The target was the JAB domain-containing protein from Tumebacillus, possibly one domain of it, and the binder was a nanobody; both chains are numbered sequentially from their first residue.

Target sequence: MLNVSDLIVEQTIADLERLLPLEGVGLWSGTAQDVQHWLPLCNVATDPHIGYLVDPQEWLDALAMTKAQGLVPLALVHSHPTAEAAPSIRDRLEWMYPELWCVIVSFQNDRPHWEAYLMQRQTNRTAPC

Starting design, the first baseline: QVQLVESGGGLVQPGRSLRLSCAASGYTISRSTMAWYRQAPGKQRELVASIFRLGSTMYADSVKGRFTISRDNGKNTVYLQMNSLKPEDTAVYYCNVPLYDYWGQGTQVTVSS

Co-folded model of the target and the binder:
């Protein structure tokens, strides 16, 4: 189970809330299972209302900078502006982060809620062409 | 050839502010992450702040809320605004392009009564 302080949760929710009605995405990092840092990342999905995508070069830079601070990536966090804090079919099919928790922050209700999941790695498919 | 030239360091009293600049030549700073590191005497170099290509920022816990990294792509310059300086911020500050391991020669910041 991830251990995360109220302060980091509040920072995460605040940053994600400012992006509504768009989905936000970012990284929790720390030591072992103790989350110590929140890094918001840019959502470059074609339609950020209903999905998220982290730019591959920005992802590699985030991993390098996290390592440079002596931290380990623990979770990829994204938001659901209107859906519950559970992985959608798309979230499960497109998951590419097998060593990370999938954390979802939902703004469906007045009080934001988050849940963490361990999901299976997806085998990549070449796009049809 | 790539050059990163830091400036804006100096001697200041605790609680004061400084703004560091890193002027780049031979490299377009908007293409990748830019970072500020610092090294105090007898200590390992540590990451202070980074600004990602698409605008996200990351800060060391010791400077969060006090320091702000930014860049001006038109001037090809990266900045570090340092507010509420403390004696423990005393170090040589280096501008860095992590992707290619490019480094400036550094600028000294000394915070002392």
């Amino acid at each position: 189970m991830l251990n995360v302080s109220d302060l980091i949760v509040e920072q995460t929710i605040a940053d994600l809330e400012r992006l509504l009605p768009l989905e936000g995405v970012g990284l929790w990092s720390g030591t072992a299972q103790d989350v110590q840092h929140w890094l918001p990342l840019c959502n470059v999905a074609t339609d950020p209302h209903i999905g998220y995508l982290v730019d591959p070069q920005e992802w590699l830079d985030a991993l390098a900078m996290t390592k440079a601070q002596g931290l380990v990536p623990l979770a990829l966090v994204h938001s659901h502006p209107t859906a519950e804090a559970a992985p959608s079919i798309r979230d499960r099919l497109e998951w590419m982060y097998p060593e990370l928790w999938c954390v979802i922050v939902s703004f469906q209700n007045d009080r934001p809620h988050w849940e963490a999941y361990l999901m299976q790695r997806q085998t990549n498919r070449t796009a049809p062409c | 050839q790539v050059q990163l030239v830091e400036s804006g360091g100096g001697l200041v009293q605790p609680g004061r502010s400084l703004r560091l600049s890193c002027a780049a030549s031979g490299y377009t700073i908007s293409r990748s992450t830019m970072a500020w590191y610092r090294q105090a005497p007898g200590k390992q170099r540590e990451l202070v702040a980074s600004i990602f290509r698409l605008g996200s920022t990351m800060y060391a816990d010791s400077v969060k809320g006090r320091f702000t990294i930014s860049r001006d792509n038109g001037k090809n310059t990266v900045y570090l605004q340092m507010n509420s300086l403390k004696p423990e911020d005393t170090a040589v500050y280096y501008c860095n392009v992590p992707l290619y391991d490019y480094w400036g020669q550094g600028t000294q910041v000394t915070v002392s009564s």

Every structure and every effect on binding below came out of a prediction model, so they are reasonable guesses, not measurements.

The first mutant carried L54->N + S56->T + M58->L, all in CDR2, and its predicted affinity was far lower than the baseline's. In the baseline, L54 lay against the target's C42, D55 and E58 and its backbone hydrogen-bonded to E58. The S56 side chain hydrogen-bonded to the backbone of target P40, and M58 covered H37, L39, M65, T66 and Q69. The model could not place the mutant reliably, so there were no new contacts to read. Polar asparagine is a poor substitute for a greasy leucine, which may have contributed, but the edits were not separated.

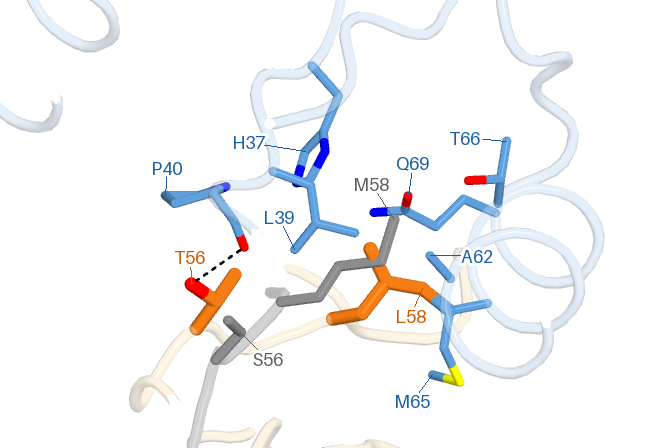
M58->L and S56->T, with old side chains in gray, new ones in orange and target residues H37, L39, P40, A62, M65, T66 and Q69 in blue. In every panel, a dashed line is a polar contact in that particular model; only those that persist from model to model count as bonds in the text.

The next mutant, R53->Y + L54->Y + S56->G, was predicted to destabilize the complex strongly. Binder R53 had formed a salt bridge with the target's D55. Tyrosine carries no positive charge and cannot replace that bridge, a likely part of the loss. Glycine at 56 also had no side chain with which to keep the hydrogen bond to the P40 backbone. Again the binding pose was unreliable.

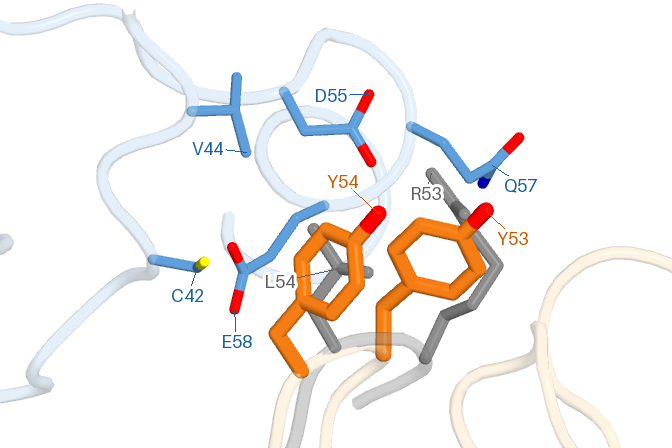
L54->Y and R53->Y near target residues C42, V44, D55, Q57 and E58.

S50->L + L54->Y + M58->H followed, still in CDR2. The predicted effect was strongly negative, and the baseline stood. S50 had rested on target M65, while L54 and M58 held the contacts already described. No dependable pose emerged for the mutant. Tyrosine is bulkier than leucine, so crowding at 54 is one possible reason, though the contacts cannot confirm it.

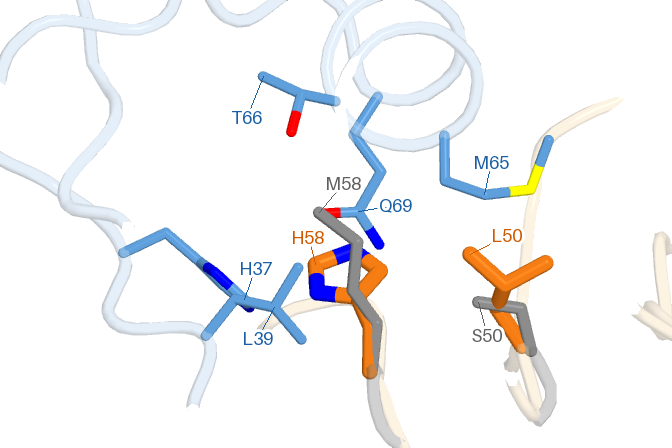
M58->H and S50->L, laid onto the earlier design's pose, with target residues H37, L39, M65, T66 and Q69.

The mutant S50->I + F52->G + L54->K badly underperformed the baseline in silico. This time there was a pose to inspect, and the binder had shifted in it. F52 had touched the target's L39, E58, D61, A62 and M65; G52 only grazed D61 and M65. I50 lay on A68 instead of M65, and K54 found no lasting partner. The R53 backbone gained a hydrogen bond to D61, but S56 lost its bond to the P40 backbone and binder P98 came away from M65. Glycine has no side chain to fill the space of a phenylalanine ring, which probably accounts for some of the damage.

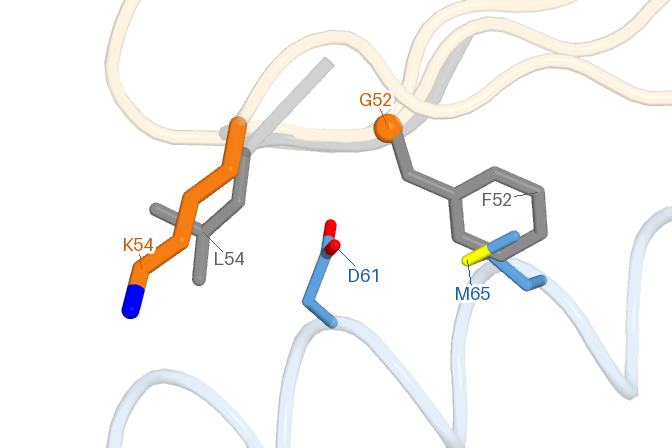
F52->G and L54->K near target residues D61 and M65, with the old binder laid onto the new pose.

R53->Y + L54->Y came back, now with S56->I, and predicted affinity again fell steeply. This mutant differed from the earlier one only at 56, where isoleucine stood in place of glycine, and that swap did not rescue it. The pose was once more untrustworthy. Losing the positive charge opposite target D55 remained the simplest inference, although R53->Y and L54->Y had not been tested apart.

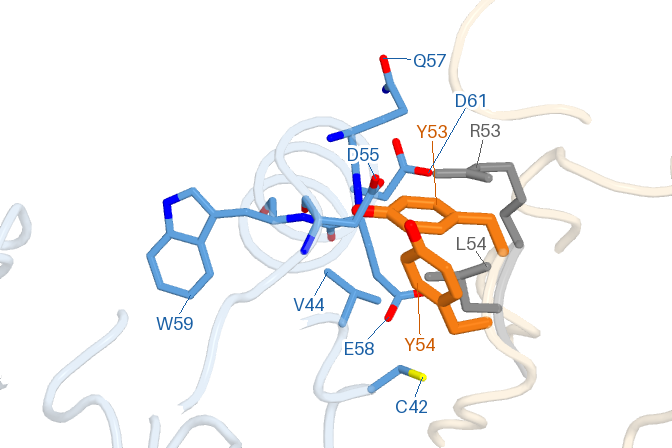
L54->Y and R53->Y, laid onto the earlier design's pose, with target residues C42, V44, D55, Q57, E58, W59 and D61.

With S50->P + L54->F + S56->D, the mutant was predicted to be a much weaker binder than the baseline. S50 had met M65, L54 had met C42, D55 and E58, and S56 had bonded to the P40 backbone; none of this could be traced in a reliable new pose. Aspartate brought a negative charge to a loop that already faced the target's acidic D55 and E58, so repulsion may have played a part.

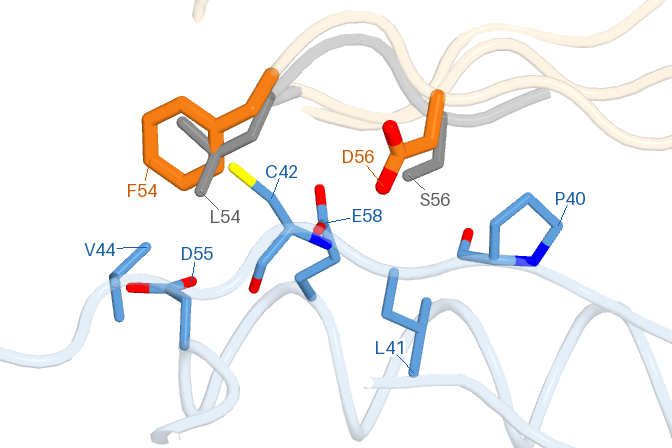
L54->F and S56->D, laid onto the earlier design's pose, with target residues P40, L41, C42, V44, D55 and E58.

S56->I + M58->H in CDR2 were then joined by L99->Q in CDR3. This mutant outperformed the baseline in silico by a plain margin and became the new baseline. The pose shifted. S56 gave up its hydrogen bond to the P40 backbone, and I56 settled on target C42 instead, a greasy contact that may have helped. H58 sat on L39 and P40, a smaller footprint than M58 had, while Q99 lay against Q57, which L99 had only brushed. Elsewhere, binder Y37 contacted A68 and its side chain hydrogen-bonded to the M65 backbone. F52 gained L41 but lost D61 and A62, and S50 largely left M65. The gain belongs to the set, not to any one edit.

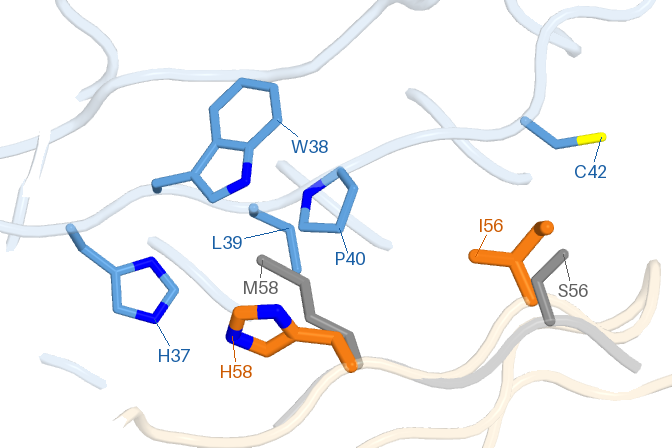
M58->H and S56->I near target residues H37, W38, L39, P40 and C42, with the old binder laid onto the new pose.

On this new baseline, A35->F + S50->K + H58->S had a strongly negative predicted effect. A35 and S50 had each made only slight contact with M65, and H58 had rested on L39 and P40. No credible pose was found for the mutant. Phenylalanine is much larger than alanine, so F35 may have had too little room.

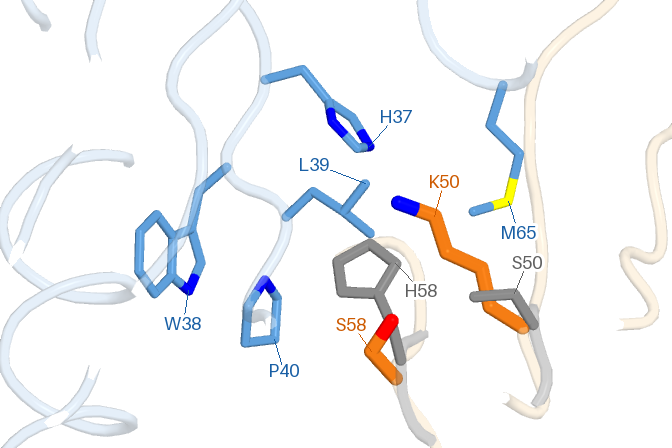
H58->S and S50->K, laid onto the earlier design's pose, with target residues H37, W38, L39, P40 and M65.

R53->Y + L54->Y + H58->L was likewise predicted to destabilize the complex by a wide margin. In the current baseline, R53 not only bridged to D55 but also lay along Q57 and E58, and L54 touched D55 and E58 while its backbone bonded to E58. The mutant's pose could not be trusted. The missing charge at 53 again fits the result, without proving that it was the cause.

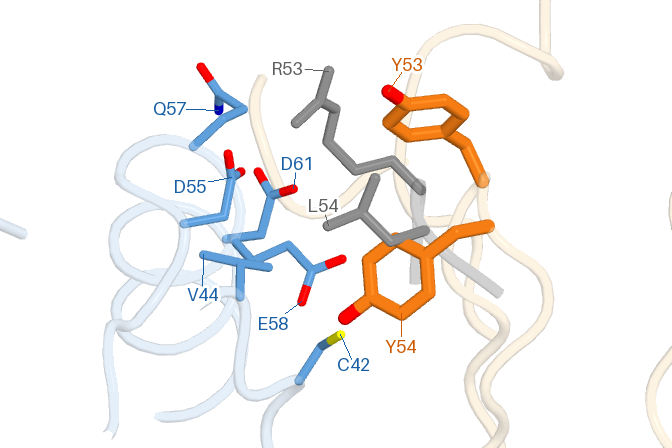
R53->Y and L54->Y, laid onto the earlier design's pose, with target residues C42, V44, D55, Q57, E58 and D61.

A35->F + F52->Y + Q99->N left predicted affinity far lower, and the baseline was kept. F52 had been in contact with L39, L41, E58 and M65, and Q99 with Q57. There was no solid pose to show what replaced them. Tyrosine keeps the aromatic ring but adds a polar hydroxyl, perhaps unwelcome beside mostly greasy target residues.

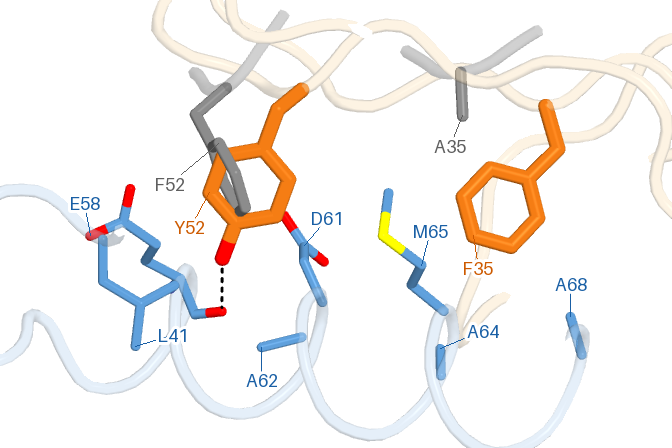
F52->Y and A35->F near target residues L41, E58, D61, A62, A64, M65 and A68.

The mutant T33->S + S50->P + I56->L was predicted to stabilize the complex greatly, and it became the baseline. S33 kept the hydrogen bond to target D61 that T33 had made, though it no longer touched M65. P50 rested firmly on M65, where S50 had made only slight contact, and L56 reached L41 as well as C42. The R53 backbone gained a hydrogen bond to E58 and the H58 side chain one to the W38 backbone, while Y37 lost its bond to the M65 backbone. Extra greasy contact from P50 and L56 is a reasonable explanation, but the edits arrived together.

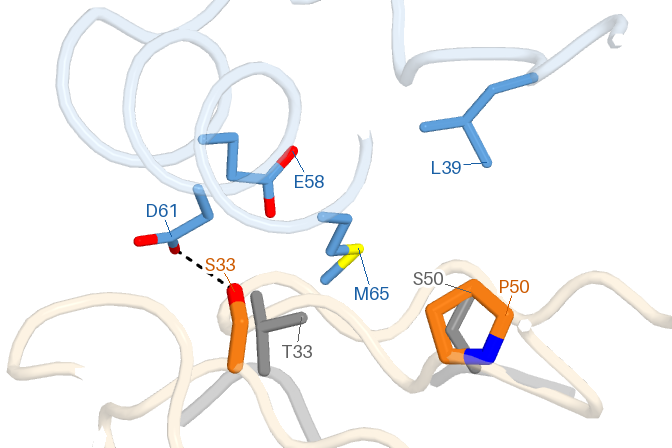
T33->S and S50->P near target residues L39, E58, D61 and M65.

F52->M + L54->I + Q99->R lowered predicted affinity, plainly but not drastically. R99 looked attractive by itself: it formed a salt bridge with target D61 and hydrogen bonds to Q57. The S33 backbone and the Y37 side chain also gained hydrogen bonds, to D61 and to the M65 backbone. Against that, M52 no longer touched L39 or L41, I54 exchanged D55 and E58 for C42, and R53 lost its contacts with E58. Methionine has no aromatic ring, and that loss at 52 may have outweighed the new charge pair.

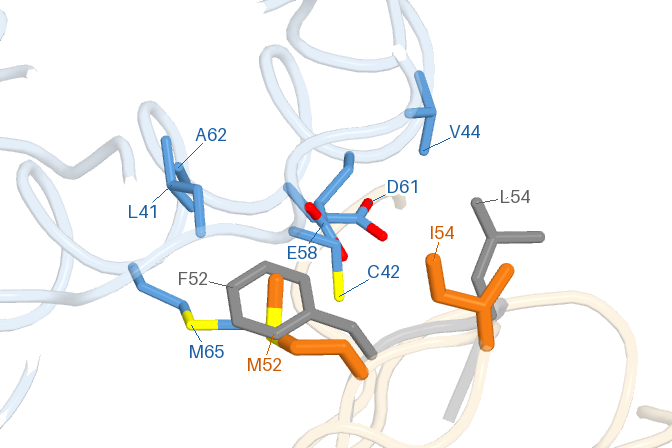
F52->M and L54->I near target residues L41, C42, V44, E58, D61, A62 and M65.

In M34->A + F52->L + R53->T, the predicted effect was strongly negative. The binder moved, and neither L52 nor T53 kept a lasting contact with the target. M34 had none to begin with, so its edit explains little. L47 came off M65, L54 came off D55, and the binder's own D61 left target Q11. Threonine is uncharged and cannot bridge to D55 as R53 did, which probably contributed.

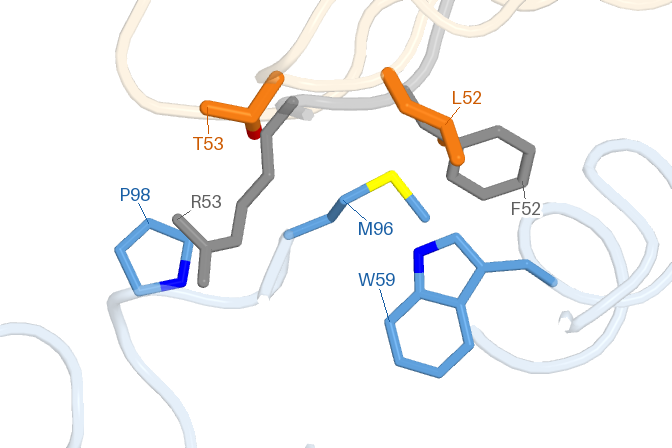
F52->L and R53->T near target residues W59, M96 and P98, with the old binder laid onto the new pose.

S33->H + F52->M + Q99->Y came next, and the mutant underperformed the baseline heavily. S33 had bonded to D61, F52 had covered L39, L41, E58 and M65, and Q99 had met Q57. The model offered no firm pose in return. Histidine is far bulkier than serine, so it may not have fitted beside D61.

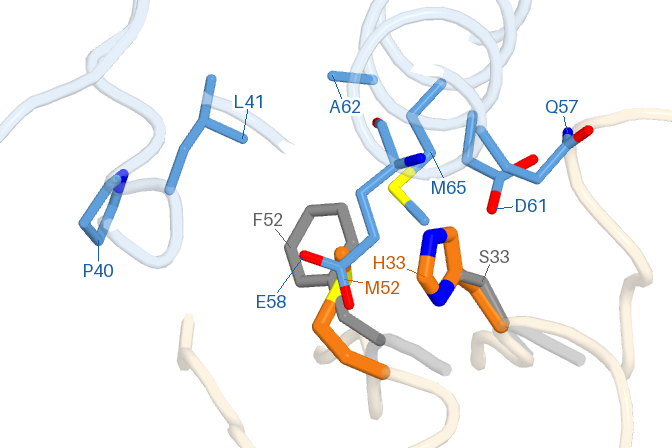
F52->M and S33->H, laid onto the earlier design's pose, with target residues P40, L41, Q57, E58, D61, A62 and M65.

P50->M + R53->Y + Q99->L also sent predicted affinity down sharply. P50 had sat on M65, R53 had bridged to D55, and Q99 had touched Q57; no reliable pose showed what became of them. As before, tyrosine could not supply the positive charge lost at 53.

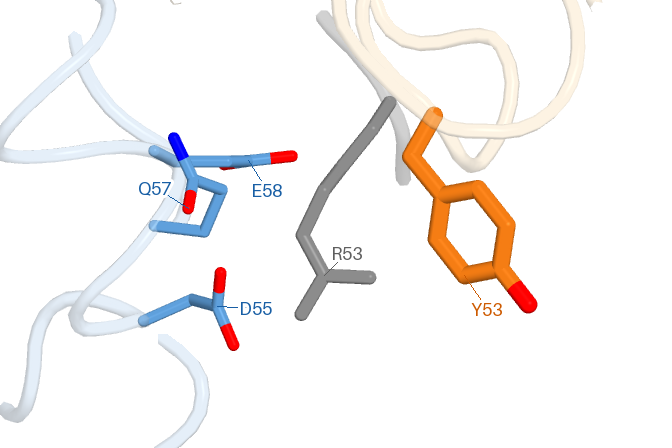
R53->Y, laid onto the earlier design's pose, with target residues D55, Q57 and E58.

The best design overall was therefore the T33->S + S50->P + I56->L mutant, which differs from the start by T33->S, S50->P, S56->L, M58->H and L99->Q: QVQLVESGGGLVQPGRSLRLSCAASGYTISRSSMAWYRQAPGKQRELVAPIFRLGLTHYADSVKGRFTISRDNGKNTVYLQMNSLKPEDTAVYYCNVPQYDYWGQGTQVTVSS

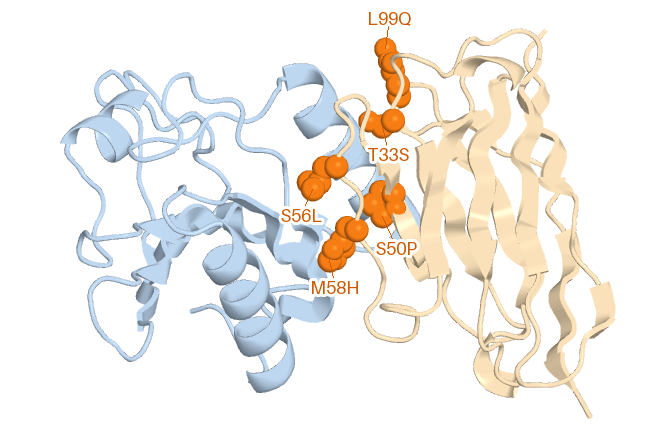
The whole final complex, with the target in pale blue, the binder in pale orange and the side chains that differ from the start as orange spheres.

For this target, the predictions favor a binder whose CDR2 carries most of the interface. Position 53 wants a positive charge facing target D55: every mutant with tyrosine or threonine there fell far behind, though always alongside other edits. Position 52 favors phenylalanine against L39, L41 and M65; glycine, tyrosine, methionine and leucine all appeared in losing sets. Leucine at 54 was never replaced successfully, whether by polar, charged, aromatic or isoleucine side chains. At 56, greasy isoleucine and then leucine, near C42, appeared in the improved designs, although isoleucine could not rescue a mutant that lacked R53 and L54.

Other preferences are less certain. Proline at 50 and histidine at 58 each appeared in both a losing and a winning set, so their value seems to depend on their neighbors. Position 33 favors a small hydroxyl side chain beside D61, and position 99 favors glutamine against Q57; arginine there made a promising charge pair in a set that still lost. It looks wise to avoid bulk at 35, where phenylalanine failed twice in company. The framework contacts from Y37, Q44, R45, L47, D61 and W103, and that of P98 in CDR3, were never edited, so keeping them is the cautious choice rather than a tested one.